# Reading a minibinder interface on a Bet v I/Major latex protein domain

One serine, in a helical stretch of the target, was touched by an arginine, a glutamine and a phenylalanine of the starting binder at once. The target was a Bet v I/Major latex protein domain-containing protein from commelinids, and the binder was a 79-residue minibinder. No binding was measured here: every structure and every outcome was a prediction.

Target sequence: MHIALRPTELIGSMEAGSLCHEFETDLPAADVWEVYGGLLLGQLVPQLLPHVLPKVEHLEGDGGVGTALLVYFPPGAPGPGTHKEVFTKIDNENYIKEATVVEGGFLDLGFKKFMFRLEIIAKEEKASLIRSSIEYEVDDEHKSNASLVSTGALAAIAEAITKYIKEEKSSNKQAAD

Starting binder: MDPIERFIAILEALADIVEDMLEDDDLSRSARQQLESLLERIESQIEEARENGDEISEEEAERFVEHFAYDIEIARLSQ

The predicted pose of the binder on its target:
Amino acid sequence: MHIALRPTELIGSMEAGSLCHEFETDLPAADVWEVYGGLLLGQLVPQLLPHVLPKVEHLEGDGGVGTALLVYFPPGAPGPGTHKEVFTKIDNENYIKEATVVEGGFLDLGFKKFMFRLEIIAKEEKASLIRSSIEYEVDDEHKSNASLVSTGALAAIAEAITKYIKEEKSSNKQAAD
Amino acid sequence: MDPIERFIAILEALADIVEDMLEDDDLSRSARQQLESLLERIESQIEEARENGDEISEEEAERFVEHFAYDIEIARLSQ
Repeated sequence: MHIALRPTELIGSMEAGSLCHEFETDLPAADVWEVYGGLLLGQLVPQLLPHVLPKVEHLEGDGGVGTALLVYFPPGAPGPGTHKEVFTKIDNENYIKEATVVEGGFLDLGFKKFMFRLEIIAKEEKASLIRSSIEYEVDDEHKSNASLVSTGALAAIAEAITKYIKEEKSSNKQAAD
Repeated sequence: MDPIERFIAILEALADIVEDMLEDDDLSRSARQQLESLLERIESQIEEARENGDEISEEEAERFVEHFAYDIEIARLSQ
């Protein structure tokens, strides 16, 4: 189990921290990356988990670096309402994607950095690990808001996407045969 | 009841809920990790409230309670 360590407090300015969740799959890393690595993840999550992320708007980009999304959080749920994120790293060789919040969301709660990292790690030919991380920096004045940072939605997404890929592979195999 | 005492009491009730959920031997590894992380974050906020409670507004307190309750519901979805 990989639980991120509690952040070390920085002297007099801000607190940096990270959280990590790992989800084991019985799927090839390439199959998982096909969903995670571009625009498909943001398109599927509102369909599969509307109570977690009801809407994702594609603002610009083709799924590569510079792609911008406007992410909506559930009505009535506590928190920031929406945030805009930009894909700041897409590494198709190592299956690493970074998306950085640039407007709204936790930035409205005193955070100066809030970045998601999604890594798909091959374990065996038919097994992989989804590593979902949040890296953040928050002003000392708002450091108590660090307790609001959670990987729960990322964990739910990993589970739902794994199920989706299995369902698609079953359906595609049946149709091809 | 003092607003800070009420806030701490609510957080303690949420922590109790998470502790009860952690007693389920059938939790997935993912759900257990999320609940353990959530418990640590709730307990950290209780400590913060006890130390610096006069600096927490009613709106901020409601935000913490609502966020932790939402995280509990997300953990219930992860099975």

Binder helix 2 ran from the target's strand at C20 to E24 across to its S147 to A155 stretch. Helix 3 met the target's S144 to L148 and the loops bearing V52 and P78. Each mutant was built on, and compared with, the best design so far, called the working design.

## 1. F68->L

Binder F68, in helix 3, rested against target S147. The predicted outcome of F68->L was a large loss of binding. The mutant could not be placed on the target with confidence, so its contacts could not be read. The ring may have given support that a smaller, branched side chain could not.

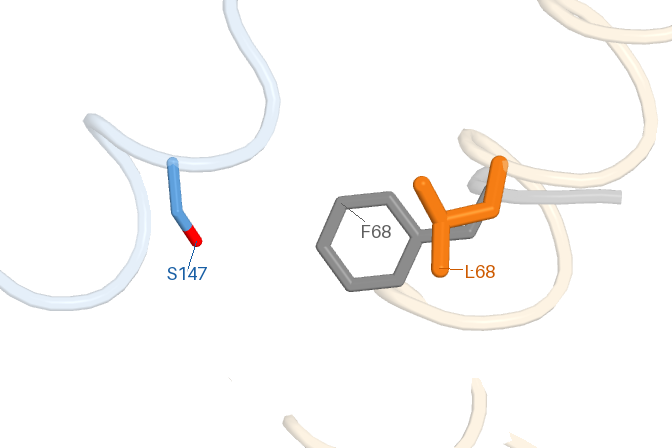
F68->L beside target S147, with the old side chain gray, the new one orange and target residues blue. Each close-up shows one of several predicted models, with close polar atoms joined by dashes; the text counts only contacts that most of the models share.

## 2. H67->A

Binder H67, also in helix 3, lay against target P78 and L148. As I read the prediction, H67->A was a gain for binding, and the mutant became the working design. Alanine touched only P78, while binder Y70 gained contact with target G76 and binder D71 formed a hydrogen bond to target S150. Removing the ring probably let the helix settle more comfortably.

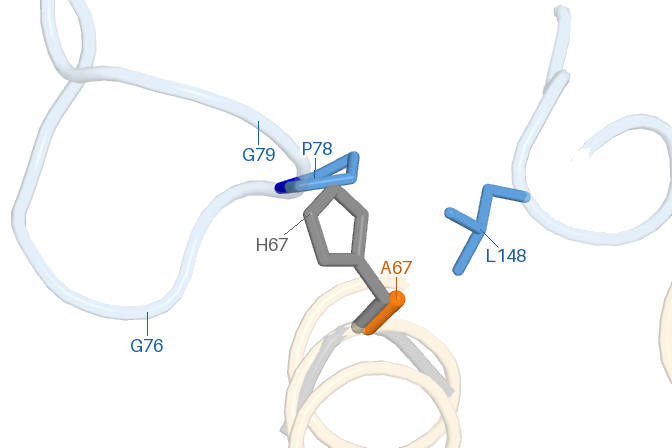
H67->A with target G76, P78, G79 and L148.

## 3. A67->V

Binder A67 had target P78 as its sole partner. When A67->V modified the binder, its predicted affinity fell. Valine reached target L148 as well, but binder D71 lost its bond to target S150 and binder R41 no longer packed against target S147. Both residues larger than alanine had reached L148 and fared worse, suggesting limited room. Valine also suits helices less well.

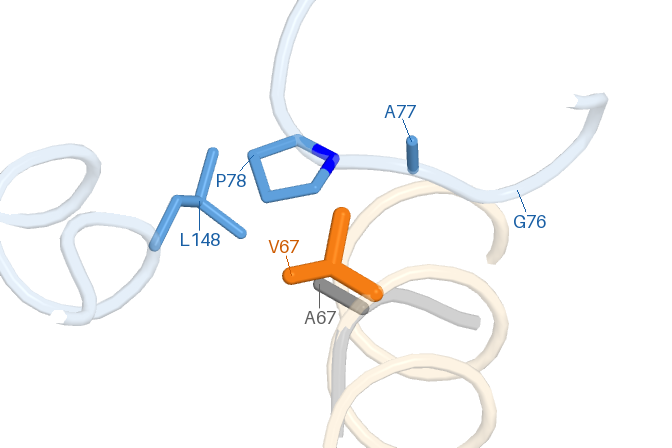
A67->V with target G76, A77, P78 and L148.

## 4. F68->W

In the working design, binder F68 only grazed target S147. Computationally, the binder carrying F68->W bound less favorably. Tryptophan packed on S147 and hydrogen-bonded to its backbone, and binder I74 and L77 gained contacts with target A153 and H51, respectively. However, the binder's Q45 lost its bond to target S147, D71 its bond to target S150, and Y70 its contact with target G76. The larger ring seemed to unsettle its neighbors.

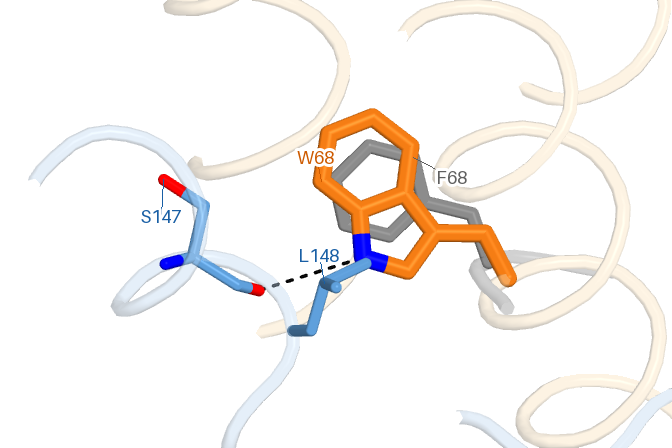
F68->W with target S147 and L148.

## 5. L77->Y

Binder L77, late in helix 3, brushed target H51 and V52. With L77->Y, the mutant likely ranked alongside the working design as a binder, and leucine stayed. Tyrosine rested on H51 and binder I74 reached target A153, while binder Q34 stopped packing on target G152. These small exchanges may have cancelled.

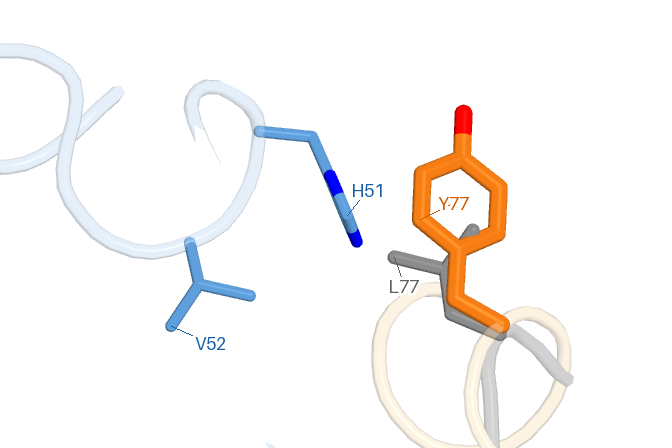
L77->Y with target H51 and V52.

## 6. F64->I

Binder F64, in helix 3, covered target S144, N145 and L148. Once the binder acquired F64->I, the modelled complex was less stable. Isoleucine retained only L148. Binder R41 also lost packing on target S147, although binder Q33 gained a bond to the backbone of target E22. A short, branched side chain apparently could not span the surface that the flat ring had covered.

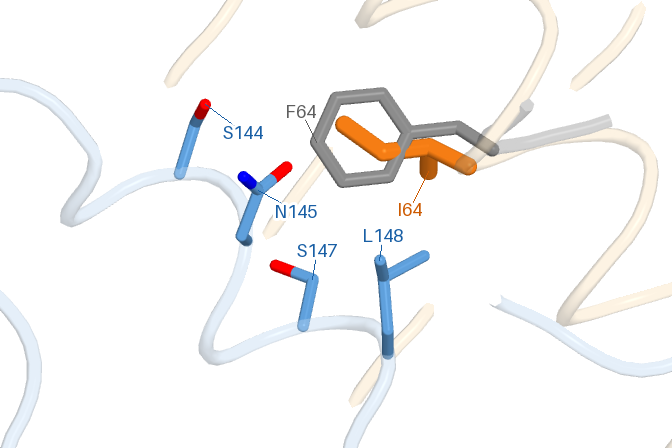
F64->I with target S144, N145, S147 and L148.

## 7. F64->Y

Two partners of binder F64, target S144 and N145, were polar, and the third, L148, was hydrophobic. The computed outcome of F64->Y was no real change in binding, so phenylalanine remained. Tyrosine packed on S144 and L148 and formed hydrogen bonds to S144 and N145. The ring seemed to be what mattered, with the new bonds perhaps only replacing bonds to water.

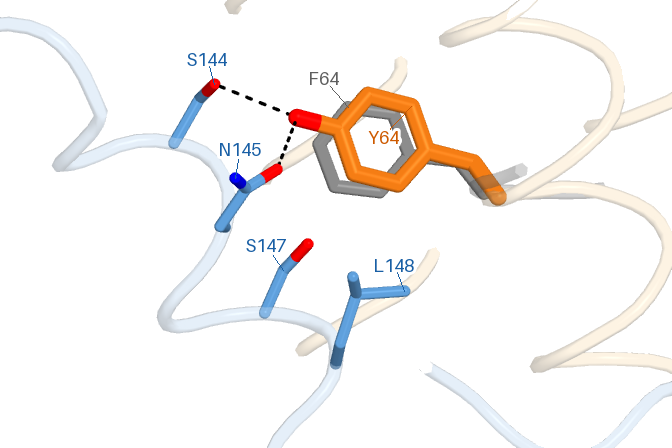
F64->Y with target S144, N145, S147 and L148.

## 8. Q34->E

Binder Q34, in helix 2, lay against target H21, G152 and A155, with hydrogen bonds to T151 and the G152 backbone. To my eye, Q34->E was a predicted gain for binding, and it entered the working design. Glutamate kept all those interactions and added packing on T151. A carboxylate may have been a better acceptor for the threonine hydroxyl and the backbone NH near the start of a target helix.

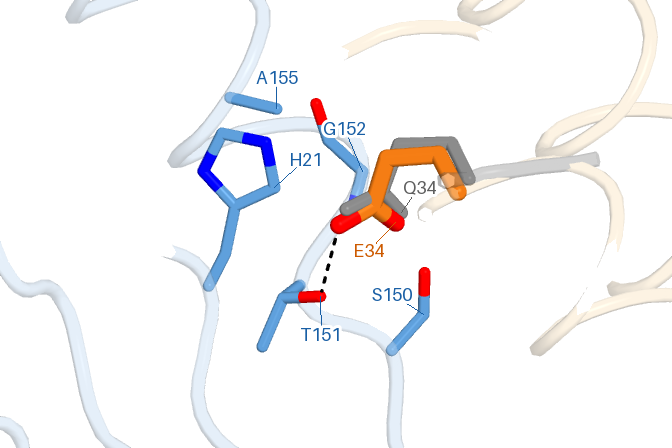
Q34->E with target H21, S150, T151, G152 and A155.

## 9. S30->Y

Binder S30, in helix 2, hydrogen-bonded to target H21 and touched F23. The binder was modified through S30->Y, and its expected affinity dropped. Tyrosine lay along target E22, F23 and E24 and bonded to the E24 backbone, but the H21 bond vanished. Binder Q33 and E34 lost packing on target H21 and G152, respectively, and binder R41 lost its bond to the target V149 backbone. The bulky ring probably nudged helix 2 out of place.

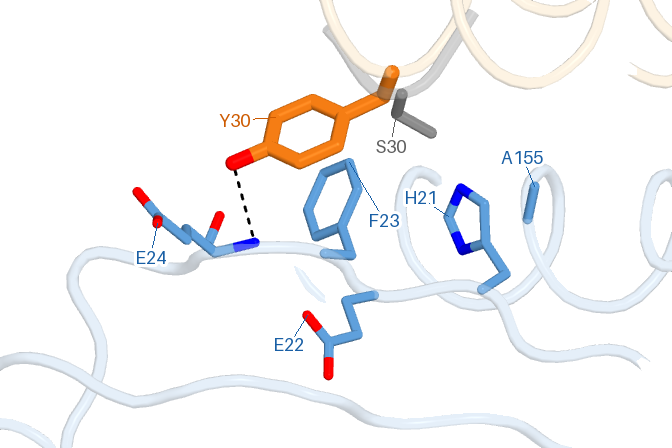
S30->Y with target H21, E22, F23, E24 and A155.

## 10. Q33->T

Binder Q33, one turn along, touched target H21 and bonded to the backbone of C20. In the calculation, the Q33->T mutant bound worse than the working design. Threonine found no lasting partner, binder R41 lost its bond to the target V149 backbone, and binder E48 lost contact with target S144. Threonine was polar but presumably too short to reach the strand.

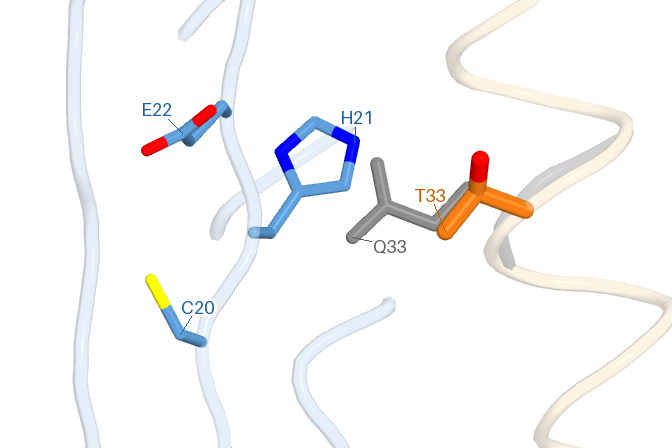
Q33->T with target C20, H21 and E22.

## 11. S78->I

Binder S78, in the tail after helix 3, barely reached target A156 and E159. With S78->I, the binder was predicted to rank above the working design, which it replaced. Isoleucine settled on target A155 and A156, and the backbone of binder Q79 bonded to target E159. Covering the two alanines with a hydrophobic side chain plausibly outweighed the loss of the bond between binder D71 and target S150.

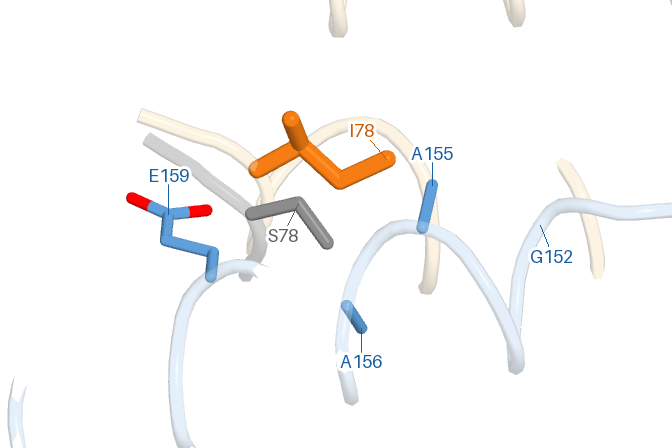
S78->I with target G152, A155, A156 and E159.

## 12. D26->E

Binder D26, in the loop before helix 2, had no steady partner on the target. With D26->E in place, the complex was expected to be about as stable as before, and aspartate was kept. Glutamate found no partner either, as might be expected of a like-charged swap away from the interface.

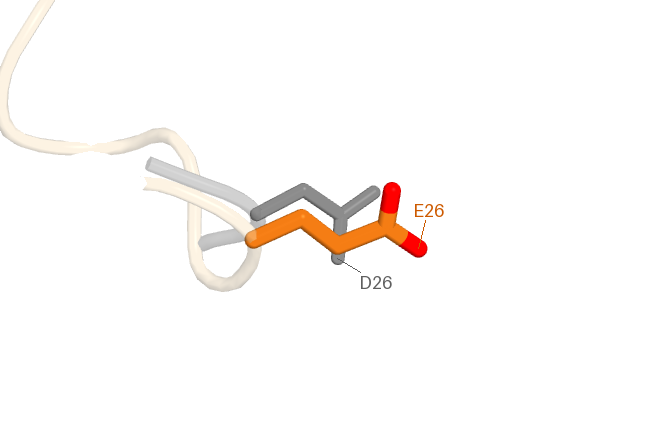
D26->E, with no target residue close enough to be drawn.

## 13. Y70->L

Binder Y70, in helix 3, bonded to the backbone of target V52 and lay across target P74, G76, A77 and P78. The predicted result of Y70->L was a gain in binding, and the mutation was carried forward. Leucine touched only P74 and A77, so the contacts alone did not explain the gain. A compact hydrophobic side chain may have fitted this proline-rich loop with less strain.

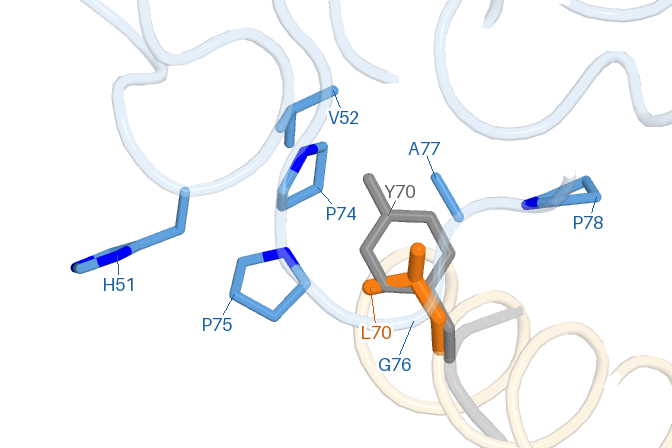
Y70->L with target H51, V52 and P74 through P78.

## 14. F68->L

Binder F68 still rested on target S147, now in a design carrying H67->A/Q34->E/S78->I/Y70->L. As I saw it, F68->L was a loss for predicted binding, though a smaller one than in the first mutant. Leucine made no steady contact, and binder R41 lost packing on S147. Farther away, binder S30 and Q33 lost backbone hydrogen bonds with target H21 and E22, respectively. Since tryptophan had also fared worse, phenylalanine seemed to offer the appropriate size.

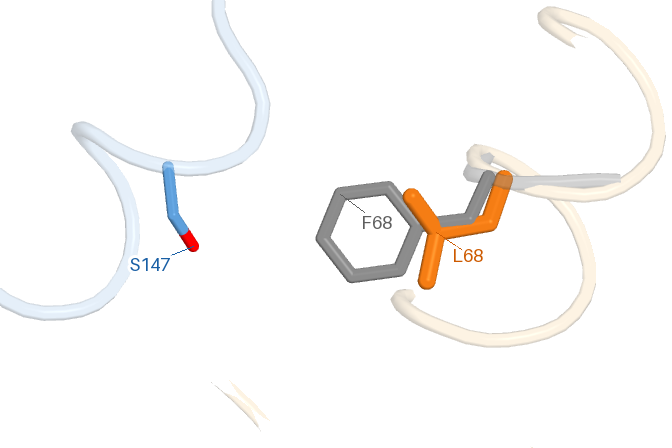
F68->L beside target S147.

## 15. Q79->K

Binder Q79, the terminal residue, touched target E159 and bonded to it through its own backbone. When Q79->K was introduced, computed affinity held steady, and glutamine stayed. Lysine kept both interactions but formed no salt bridge. A backbone bond asks little of the side chain, which probably explained the tolerance.

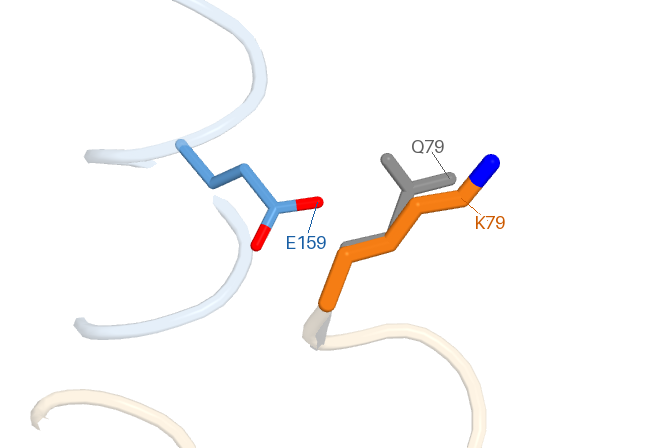
Q79->K beside target E159.

## 16. A75->L

Binder A75, in helix 3, made no consistent contact with the target. Computationally, the A75->L mutant bound comparably to the working design, and it was not adopted. Leucine just skimmed target G152. Binder Q33 switched its bond from the backbone of target E22 to that of C20, binder S30 lost its backbone bond to target H21, and binder E48 left target S144. The added bulk seemed to find little to cover.

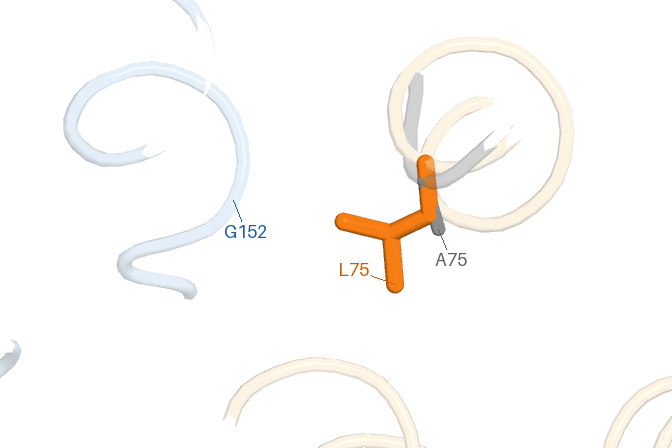
A75->L beside target G152.

## 17. S44->D

Binder S44, in helix 2, did not regularly meet the target. With S44->D, the binder likely ranked level with the working design, which stood unchanged. Aspartate also stayed clear of the target, so its charge presumably had little to act on.

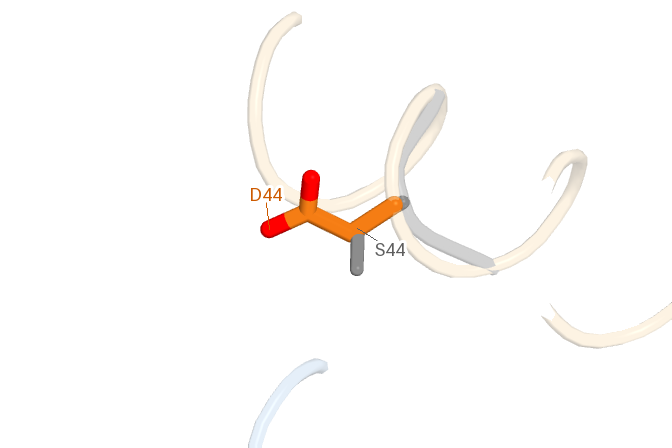
S44->D, with no target residue near enough to be drawn.

## What the target favored

The best design carried Q34->E/H67->A/Y70->L/S78->I. It was predicted to bind far better than the starting binder, and its interface was modelled with confidence.

Final binder: MDPIERFIAILEALADIVEDMLEDDDLSRSARQELESLLERIESQIEEARENGDEISEEEAERFVEAFALDIEIARLIQ

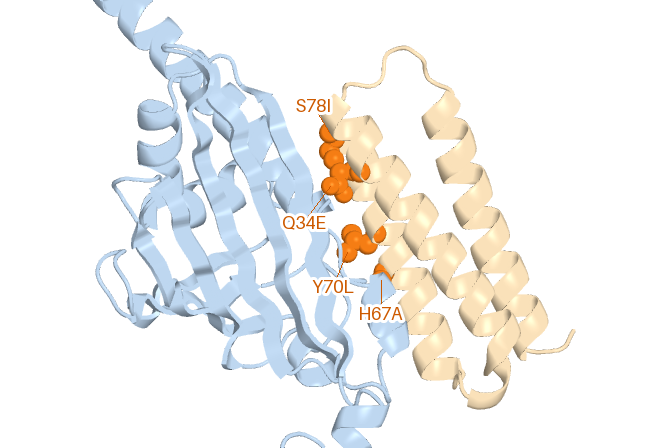
The final complex, with the target pale blue, the binder pale orange and the side chains that differ from the start as orange spheres.

On binder helix 2, the predictions favored a small polar residue at 30 beside target H21, a long polar one at 33 to reach the strand, and glutamate at 34 against target T151 and G152. Binder R29 formed a salt bridge with target E24, R41 bonded to target S147, V149 and S150, and Q45 bonded to target S147. These three were never mutated, so their importance was inferred from contacts alone. The same held in helix 3 for R63 on target P78, L109 and L148, D71 on target S150, and I74 on target V52 and G152.

Elsewhere on the binder, the predictions favored an aromatic ring at 64 over target S144, N145 and L148, alanine at 67 against target P78, and phenylalanine at 68 beside target S147. They also preferred leucine at 70 on the target's P74 loop and a hydrophobic side chain at 78 over target A155 and A156. The substitutions tried at 26, 44, 75, 77 and 79 made little difference.

The changes to avoid, by these predictions, were added bulk at binder positions 30 and 67, a shortened side chain at 33, loss of the ring at 64, and either a smaller or a larger residue at 68. Extra contacts at a mutated position were a poor guide whenever neighboring residues lost theirs.